Changing a minibinder against dephospho-CoA kinase

The target is dephospho-CoA kinase: MMIVIGLTGSIGMGKTTTAKLFAEEGVPVLDSDEVVHGLYRAEAVPLIDAAFPGTTISGMVDRQKLGDVLRKNPANFNRLEEIVHPLVRNRQEAFLAKARIDDRAFALLDIPLLFETGAEGRVDKVVVVSCAPEIQRERVLSRPGMTEEKFEMILARQMPDAEKRQRADFVVDSGNGVEAARDQVKEILQKLGA

The starting binder is: SEEEDVRVLRSLLSQLKEAKKNGDEEEKIKIKRQIKLFFDFSEDFAPFADYLVFLDDKNELTIKPVSLFFPKDSKLYKFLVSYVKSR

This is the structural model for those sequences.
């Protein structure tokens, strides 16, 4: 039976790199943020064109035109949500169904704010990506436009990393380089696949 | 326009407040998705959208995060500060 892995971690902990490492081990990965962008180039286009005429071009949603139309009436965001949410669910279900049909041992959902939104019930195992606070701080503050005040505000309002680590089934330490993280990803998959 | 943005955000946050008052968890989740969609069209504010939804649910949203993401002379800043103070 396939194991659905939920991957999460606080800002700057290396979640994106770790998701890539799982993918390089052959685990199919669904990036939740990219699902909506993909819909705007595919199955959402005819529905959005019908609901919001003039907001598509060349088979894709024109995000600027759509945004301009949506802002004219608060009800438009309800209409958009009613179109988008079922399509997101369909993509998630199709992703998991395909992984099962392909006899995959694992599938991974990349879920920002997994614990904060109560999404742990949608997965079989939770993997938290973590590193030392000083490494996290260095990574985050190197981003353009980031300030110490913004970083501390973001951290103070998320579930603390220590609590995330306590609730996780596995922790990947991203603070000792990509190859050390890769070894941990391999170990996790061996333990789950044994 | 900013005026349109404030009108939309005021409406969505008002709807969220009503759903919280009624204990309607399904409606709360639906409105939170609408708020996230709204901020997805505001380019640099998607991370703030998640933050706004999470902090508001915990009653922990304060003025400082608003001033870090929005210029103080913007209508969105003024509205969000008023929203935070009214809770």
């Amino acid at each position: 039976m396939m194991i659905v892995i939920g991957l999460t971690g606080s800002i700057g902990m290396g979640k994106t790199t770790t998701a890539k490492l799982f993918a390089e081990e052959g685990v199919p990965v669904l990036d939740s943020d990219e699902v909506v962008h993909g819909l705007y180039r595919a199955e959402a286009v005819p529905l959005i064109d019908a609901a919001f005429p003039g907001t598509t071009i060349s088979g894709m949603v024109d995000r600027q035109k759509l945004g301009d139309v949506l802002r004219k009436n608060p009800a438009n965001f309800n209409r958009l949500e009613e179109i988008v949410h079922p399509l997101v669910r369909n993509r998630q279900e199709a992703f998991l169904a395909k992984a099962r049909i392909d006899d995959r041992a694992f599938a991974l959902l990349d879920i920002p704010l997994l614990f904060e939104t109560g999404a742990e019930g949608r997965v079989d195992k939770v993997v938290v990506v973590s590193c030392a606070p000083e490494i996290q701080r260095e990574r985050v503050l190197s981003r353009p436009g980031m300030t110490e005040e913004k970083f501390e505000m973001i951290l103070a309002r998320q579930m603390p990393d220590a609590e995330k680590r306590q609730r996780a089934d596995f922790v990947v330490d991203s603070g000792n380089g990509v190859e050390a993280a890769r070894d941990q990803v391999k170990e996790i998959l061996q333990k789950l696949g044994a | 326009s900013e005026e349109e943005d404030v009108r939309v955000l005021r409406s969505l946050l008002s709807q969220l407040k009503e759903a919280k008052k009624n204990g309607d968890e399904e409606e709360k989740i639906k409105i939170k998705r609408q708020i996230k969609l709204f901020f997805d069209f505001s380019e640099d504010f998607a991370p703030f959208a998640d933050y706004l939804v999470f902090l508001d649910d915990k009653n922990e949203l304060t003025i400082k995060p608003v001033s870090l993401f929005f210029p103080k002379d913007s209508k969105l800043y003024k509205f969000l500060v008023s929203y935070v103070k009214s809770r």

All structures and effects here are computed rather than measured, and rest on a model's assessment of the interface.

Binder V8 rests against target R71, P74 and F77, and binder Y51 against target M153, I154 and R157. If V8W and Y51W were the only changes, would predicted binding stay the same? No, it would fall sharply, and the start remains our working design. The model cannot place this mutant reliably. Tryptophan may be too bulky at one site or both.

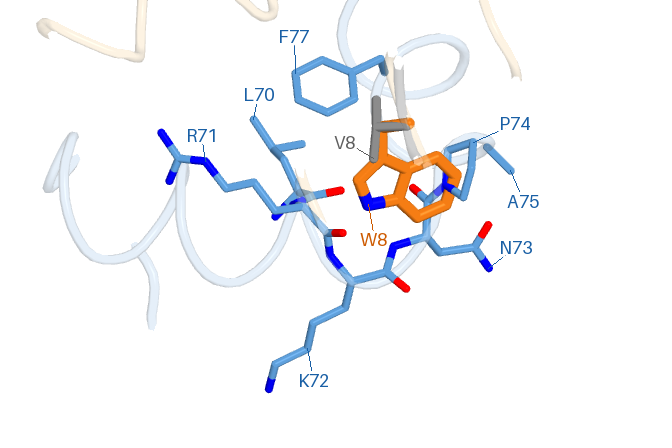
V8W laid onto the earlier pose near target R71, P74 and F77, with the old side chain gray, the new one orange and target residues blue. Dashes in these pictures mark polar contacts in a single prediction; the text goes by what most predictions agree on, which may be fewer bonds.

Binder E4 lies against target R71, while binder D50 grazes target L113. Are E4R and D50G worth making? Probably not; binding is predicted to fall steeply. No dependable pose emerges. Arginine could repel R71, and glycine could loosen the binder's third helix.

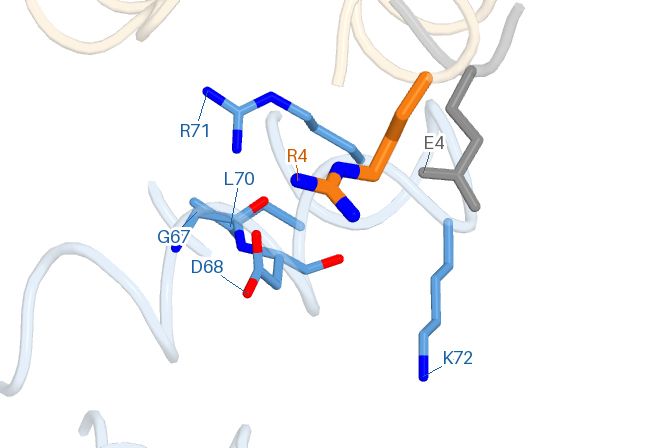
E4R laid onto the earlier pose near target D68, R71 and K72.

Binder Q34 touches target F77 and E81 and hydrogen bonds to N78, Y51 meets target M153, I154 and R157, and L68 meets target E149. Does a mutant with Q34S, Y51F and L68V gain or lose predicted affinity? It gains, and becomes the working design. The pose shifts: S34 keeps F77 and a hydrogen bond to N78, F51 moves to target A156 and P160, and V68 to M153. Binder Q15 now bonds to N78 too. Smaller side chains may let the binder settle differently, though no single change can take the credit.

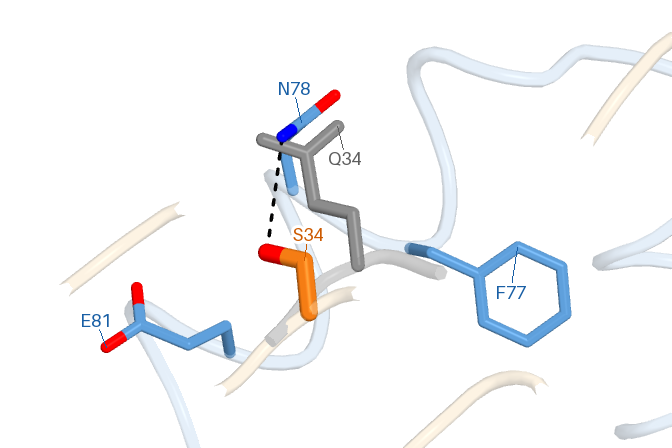
Q34S beside target F77, N78 and E81.

Binder R7 touches target P74, S34 sits by target F77 and N78, and K58 forms a salt bridge with target E163. With R7Q, S34F and K58H, would predicted binding hold steady? No, it would drop a long way. The model finds no convincing arrangement. Phenylalanine cannot make serine's hydrogen bond, and histidine probably weakens the salt bridge.

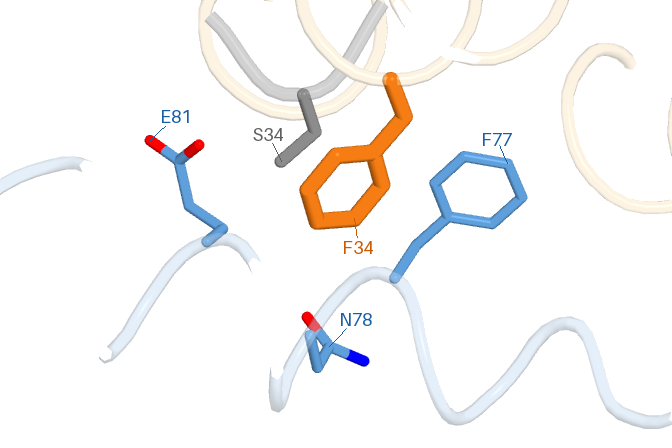
S34F beside target F77, N78 and E81.

Binder V53 and F54 both touch target E116, F54 also reaches target P160 and E163, and E60 brushes target M159. Would V53G, F54A and E60I pay off? Probably not; weaker binding is predicted. In a shifted pose, G53 and I60 have no steady partner and A54 only skims target R157. Stripping side chains from the third helix likely costs packing.

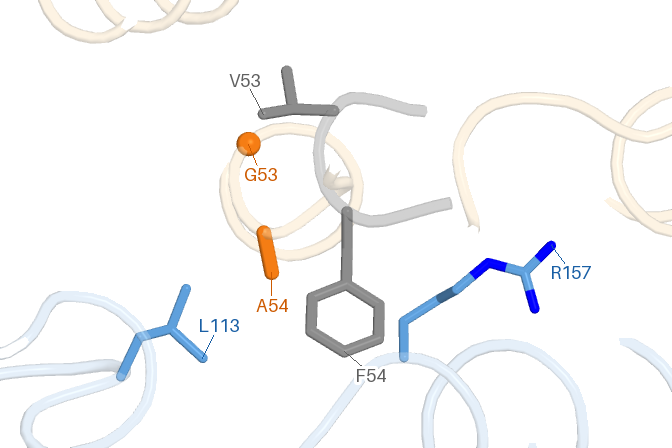
F54A and V53G near target L113 and R157, with the old binder laid onto the new pose.

Binder R33 makes a salt bridge to target E81 and a hydrogen bond to H85, while binder L12 and S42 just reach target N78 and R71, respectively. Do L12F, R33M and S42R raise or lower predicted affinity? They lower it greatly, leaving the pose uncertain. Methionine cannot reproduce arginine's polar links, which is one plausible cause.

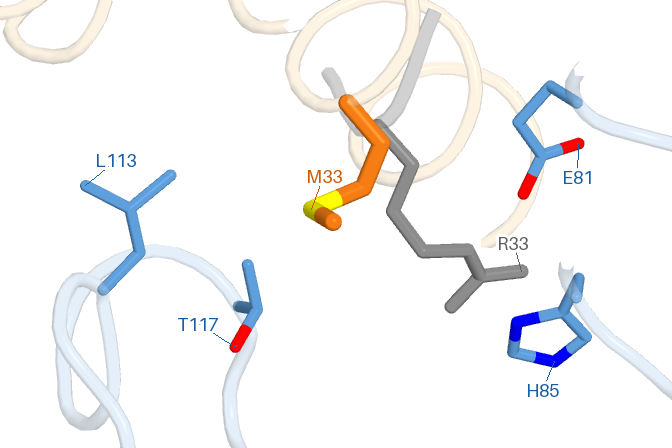
R33M beside target E81 and H85.

Binder F41 nestles among target R63, L66, G67, L70 and L80, V53 touches target E116, and K64 pairs with target E152. Would F41R, V53W and K64S leave predicted binding as it is? No, it would be much weaker. There is no trustworthy pose to inspect, but putting a charge in F41's largely nonpolar pocket is a likely problem.

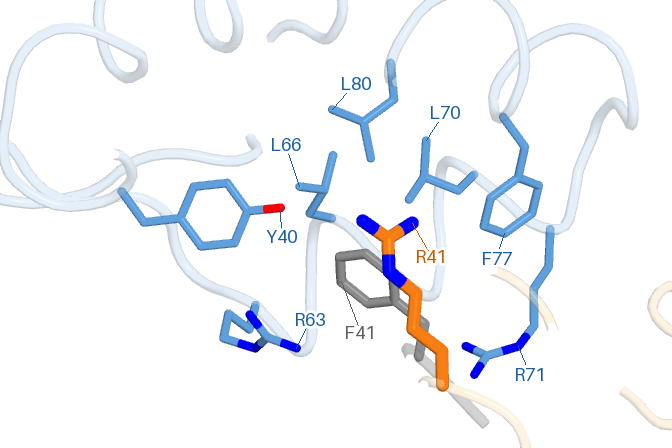
F41R laid onto the earlier pose among target R63, L66, L70 and L80.

Binder Q15 hydrogen bonds to target N78, K32 bonds to the backbone of target E116, and F51 lies on target A156 and P160. Is it worth trying Q15L, K32Y and F51I? Probably not; binding is expected to fall. The pose moves, with L15 scarcely reaching N78, Y32 lacking a steady partner, and I51 meeting target I154 and R157. The lost hydrogen bonds may explain the decline.

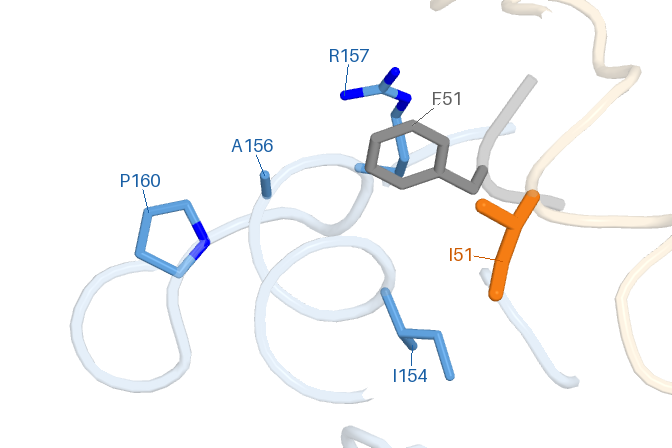
F51I near target I154, A156, R157 and P160.

Neither binder F45, in a loop, nor D56, in the third helix, has a lasting contact with the target. Does the F45Y and D56L mutant gain or lose predicted affinity? It gains a great deal, and both changes join the working design. The new residues make no lasting contact either, but the pose shifts. Binder F48 settles on target M146 and K150, and binder K30 pairs with target E82, while some contacts around target L113 to T117 disappear. The effect may be indirect, through the binder's shape; contacts at the changed positions do not explain it.

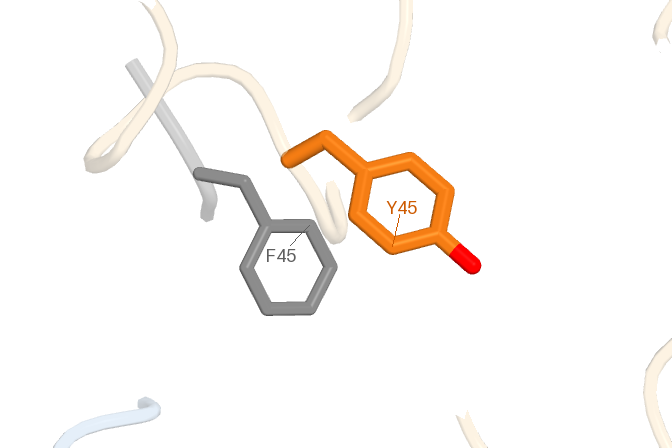
F45Y, with no target residue close enough to be drawn.

Binder A46 has no steady partner, F54 touches target E116, and V68 now lies on target E149 and K150. With A46G, F54D and V68A, would predicted binding remain the same? Yes, roughly, so the working design stands. D54 forms a salt bridge with target R157, and A68 touches target E149 and M153. The new charge pair may offset lost packing.

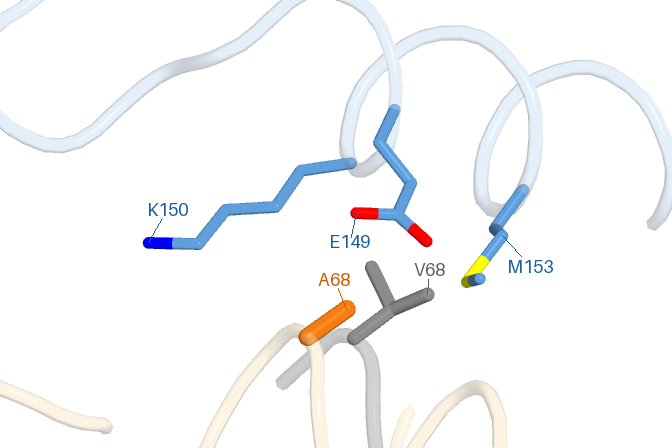
V68A beside target E149, K150 and M153.

Binder K30 touches target E81 and pairs with E82, F41 fills its pocket, now including target Y40, and V68 meets target E149 and K150. Are K30Q, F41Y and V68G worthwhile? Probably not; a large loss of binding is predicted. Y41 stays in the pocket and hydrogen bonds to Y40, but Q30 loses the salt bridge and G68 hardly reaches the target. Those losses, or the cost of burying a hydroxyl, may outweigh the new bond.

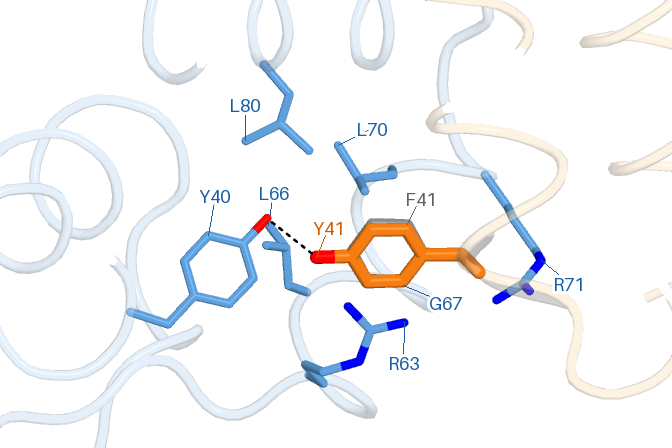
F41Y among target Y40, R63, L66, L70 and L80.

Binder V8 touches target R71 and F77, Q15 bonds to target N78, and F41 occupies the same pocket. Which way do V8Y, Q15S and F41Y move predicted affinity? Far down. Y8 lies on target P74 and F77, S15 lets go of N78, and Y41 no longer reaches target Y40, L66 or L80. Binder S34 also loses its bond to N78, suggesting that the larger side chains disturb the seating of the first two helices.

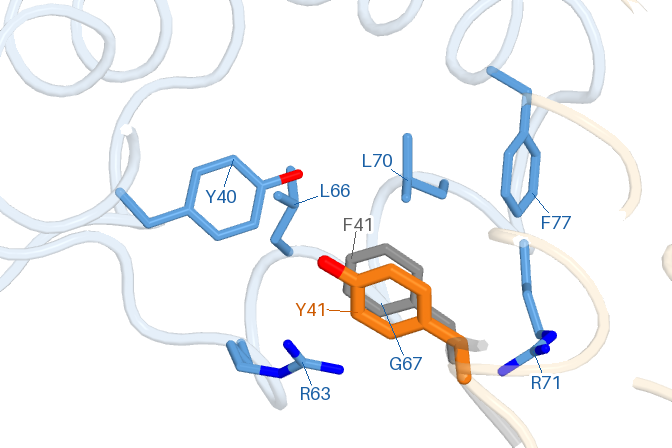
F41Y near target R63, G67, L70 and R71.

Binder V8 leans on target R71 and F77, and binder P65 on target M153. If only V8A and P65E differed, would predicted binding be unchanged? No, it would decrease greatly, and the model settles on no clear pose. Alanine may leave a gap, while glutamate may suit the nonpolar methionine poorly.

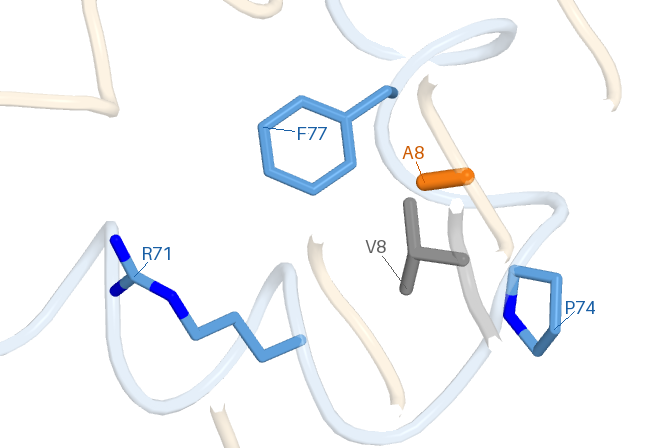
V8A laid onto the earlier pose near target R71, P74 and F77.

Binder D5 forms a salt bridge with target R71, F51 now covers target M153, I154 and R157, and F69 covers target K150, M153 and I154. Should we make D5E, F51I and F69Y? Probably not; modelled binding falls sharply. E5 touches R71 without the bridge, I51 only grazes I154, and Y69 keeps just K150. These conservative-looking changes seem to erode both ends of the interface.

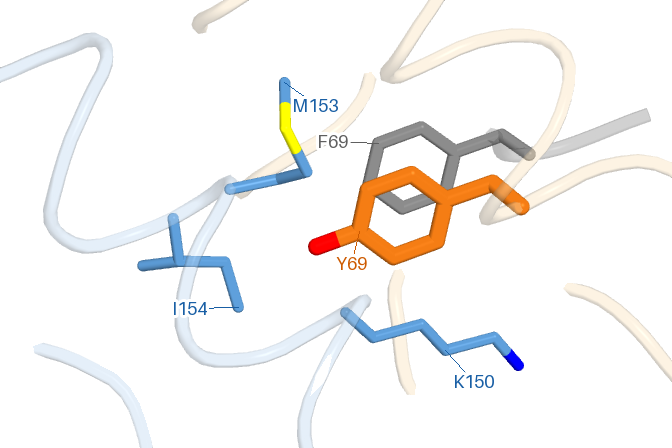
F69Y beside target K150, M153 and I154.

Binder S34 meets target F77 and N78, and binder F48 rests on target M146, K150 and I154. Do S34E and F48D add to predicted affinity or take from it? They take from it. D48 gains a salt bridge with K150 but gives up the ring's packing. E34 still bonds to N78 but sits near the like charge of target E81, and binder Q15 loses its hydrogen bond. Repulsion and lost packing could both contribute.

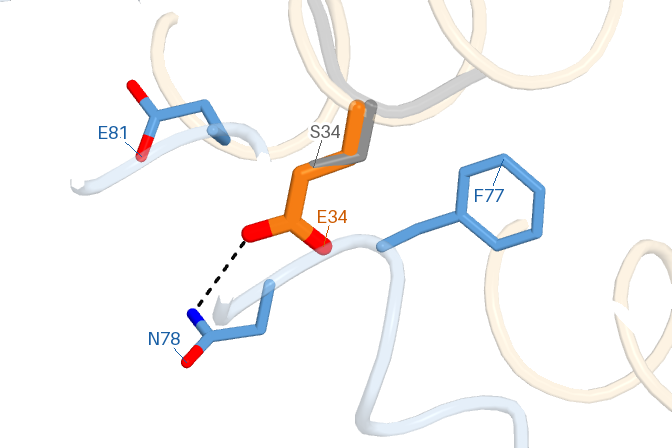
S34E beside target F77, N78 and E81.

Binder V8 touches target R71 and F77, D50 sits near the like charge of target D33, and F69 lies on target K150, M153 and I154. Would predicted binding be the same with V8W, D50F and F69Y? No, it would be far lower, with no reliable pose. Any relief of repulsion is apparently outweighed. V8W and F69Y each appeared in an earlier steep loss, though never alone.

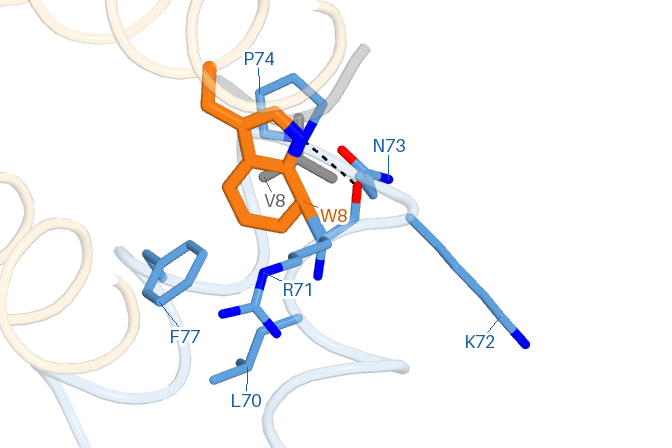
V8W near target R71, P74 and F77.

Binder E4 touches target R71, L55 touches target R157, and V68 touches target E149 and K150. Is there a case for E4D, L55V and V68M? Probably not; binding is predicted to fall. All three keep their partners and M68 adds target M153, but binder F48 loses K150 and binder K64 loses M153. The longer methionine may displace its neighbours.

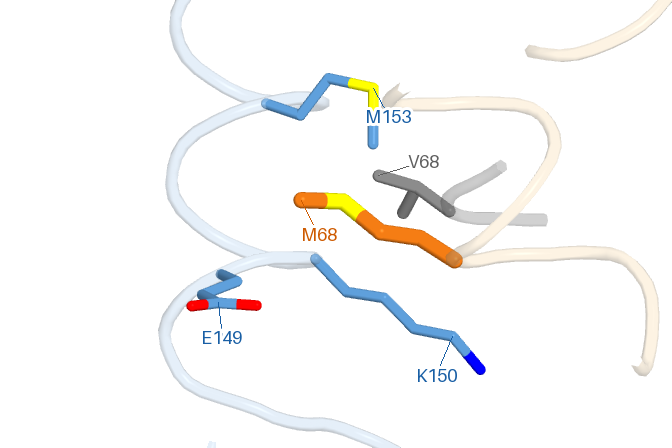
V68M beside target E149, K150 and M153.

The best design overall carries Q34S, F45Y, Y51F, D56L and L68V, and is predicted to bind far better than the start: SEEEDVRVLRSLLSQLKEAKKNGDEEEKIKIKRSIKLFFDFSEDYAPFADFLVFLLDKNELTIKPVSVFFPKDSKLYKFLVSYVKSR

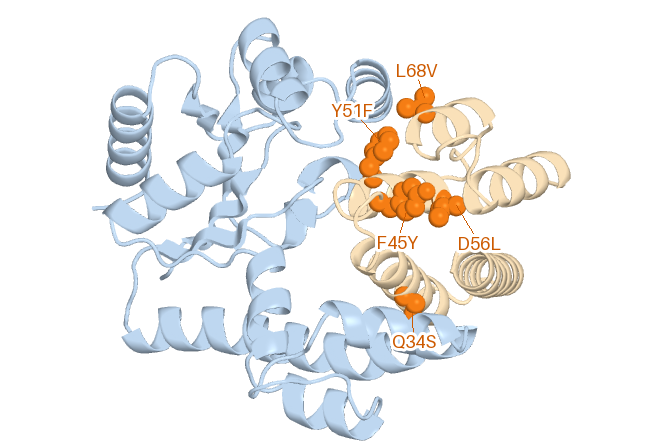
The final complex, with the target pale blue, the binder pale orange and side chains that differ from the start as orange spheres.

So what does this target want from a binder? Since the changes came in groups, each preference is an inference. The predictions favor phenylalanine at binder position 41, in the pocket lined by target L66, L70 and L80, and a modest nonpolar residue such as valine at 8, against target F77. Around these they favor matched polar partners: binder D5 for target R71, Q15 and S34 for target N78, and K30 and R33 for target E82 and E81.

On the target stretch from M146 to R157, the predictions favor phenylalanines at binder positions 48, 51 and 69, with a small nonpolar side chain at 68. They also favor binder Y45 and L56 together, although neither steadily touches the target. They argue against large rings at 8 or 34, charged or more polar replacements for the interface phenylalanines at 41, 48 and 69, and an acid facing target E81.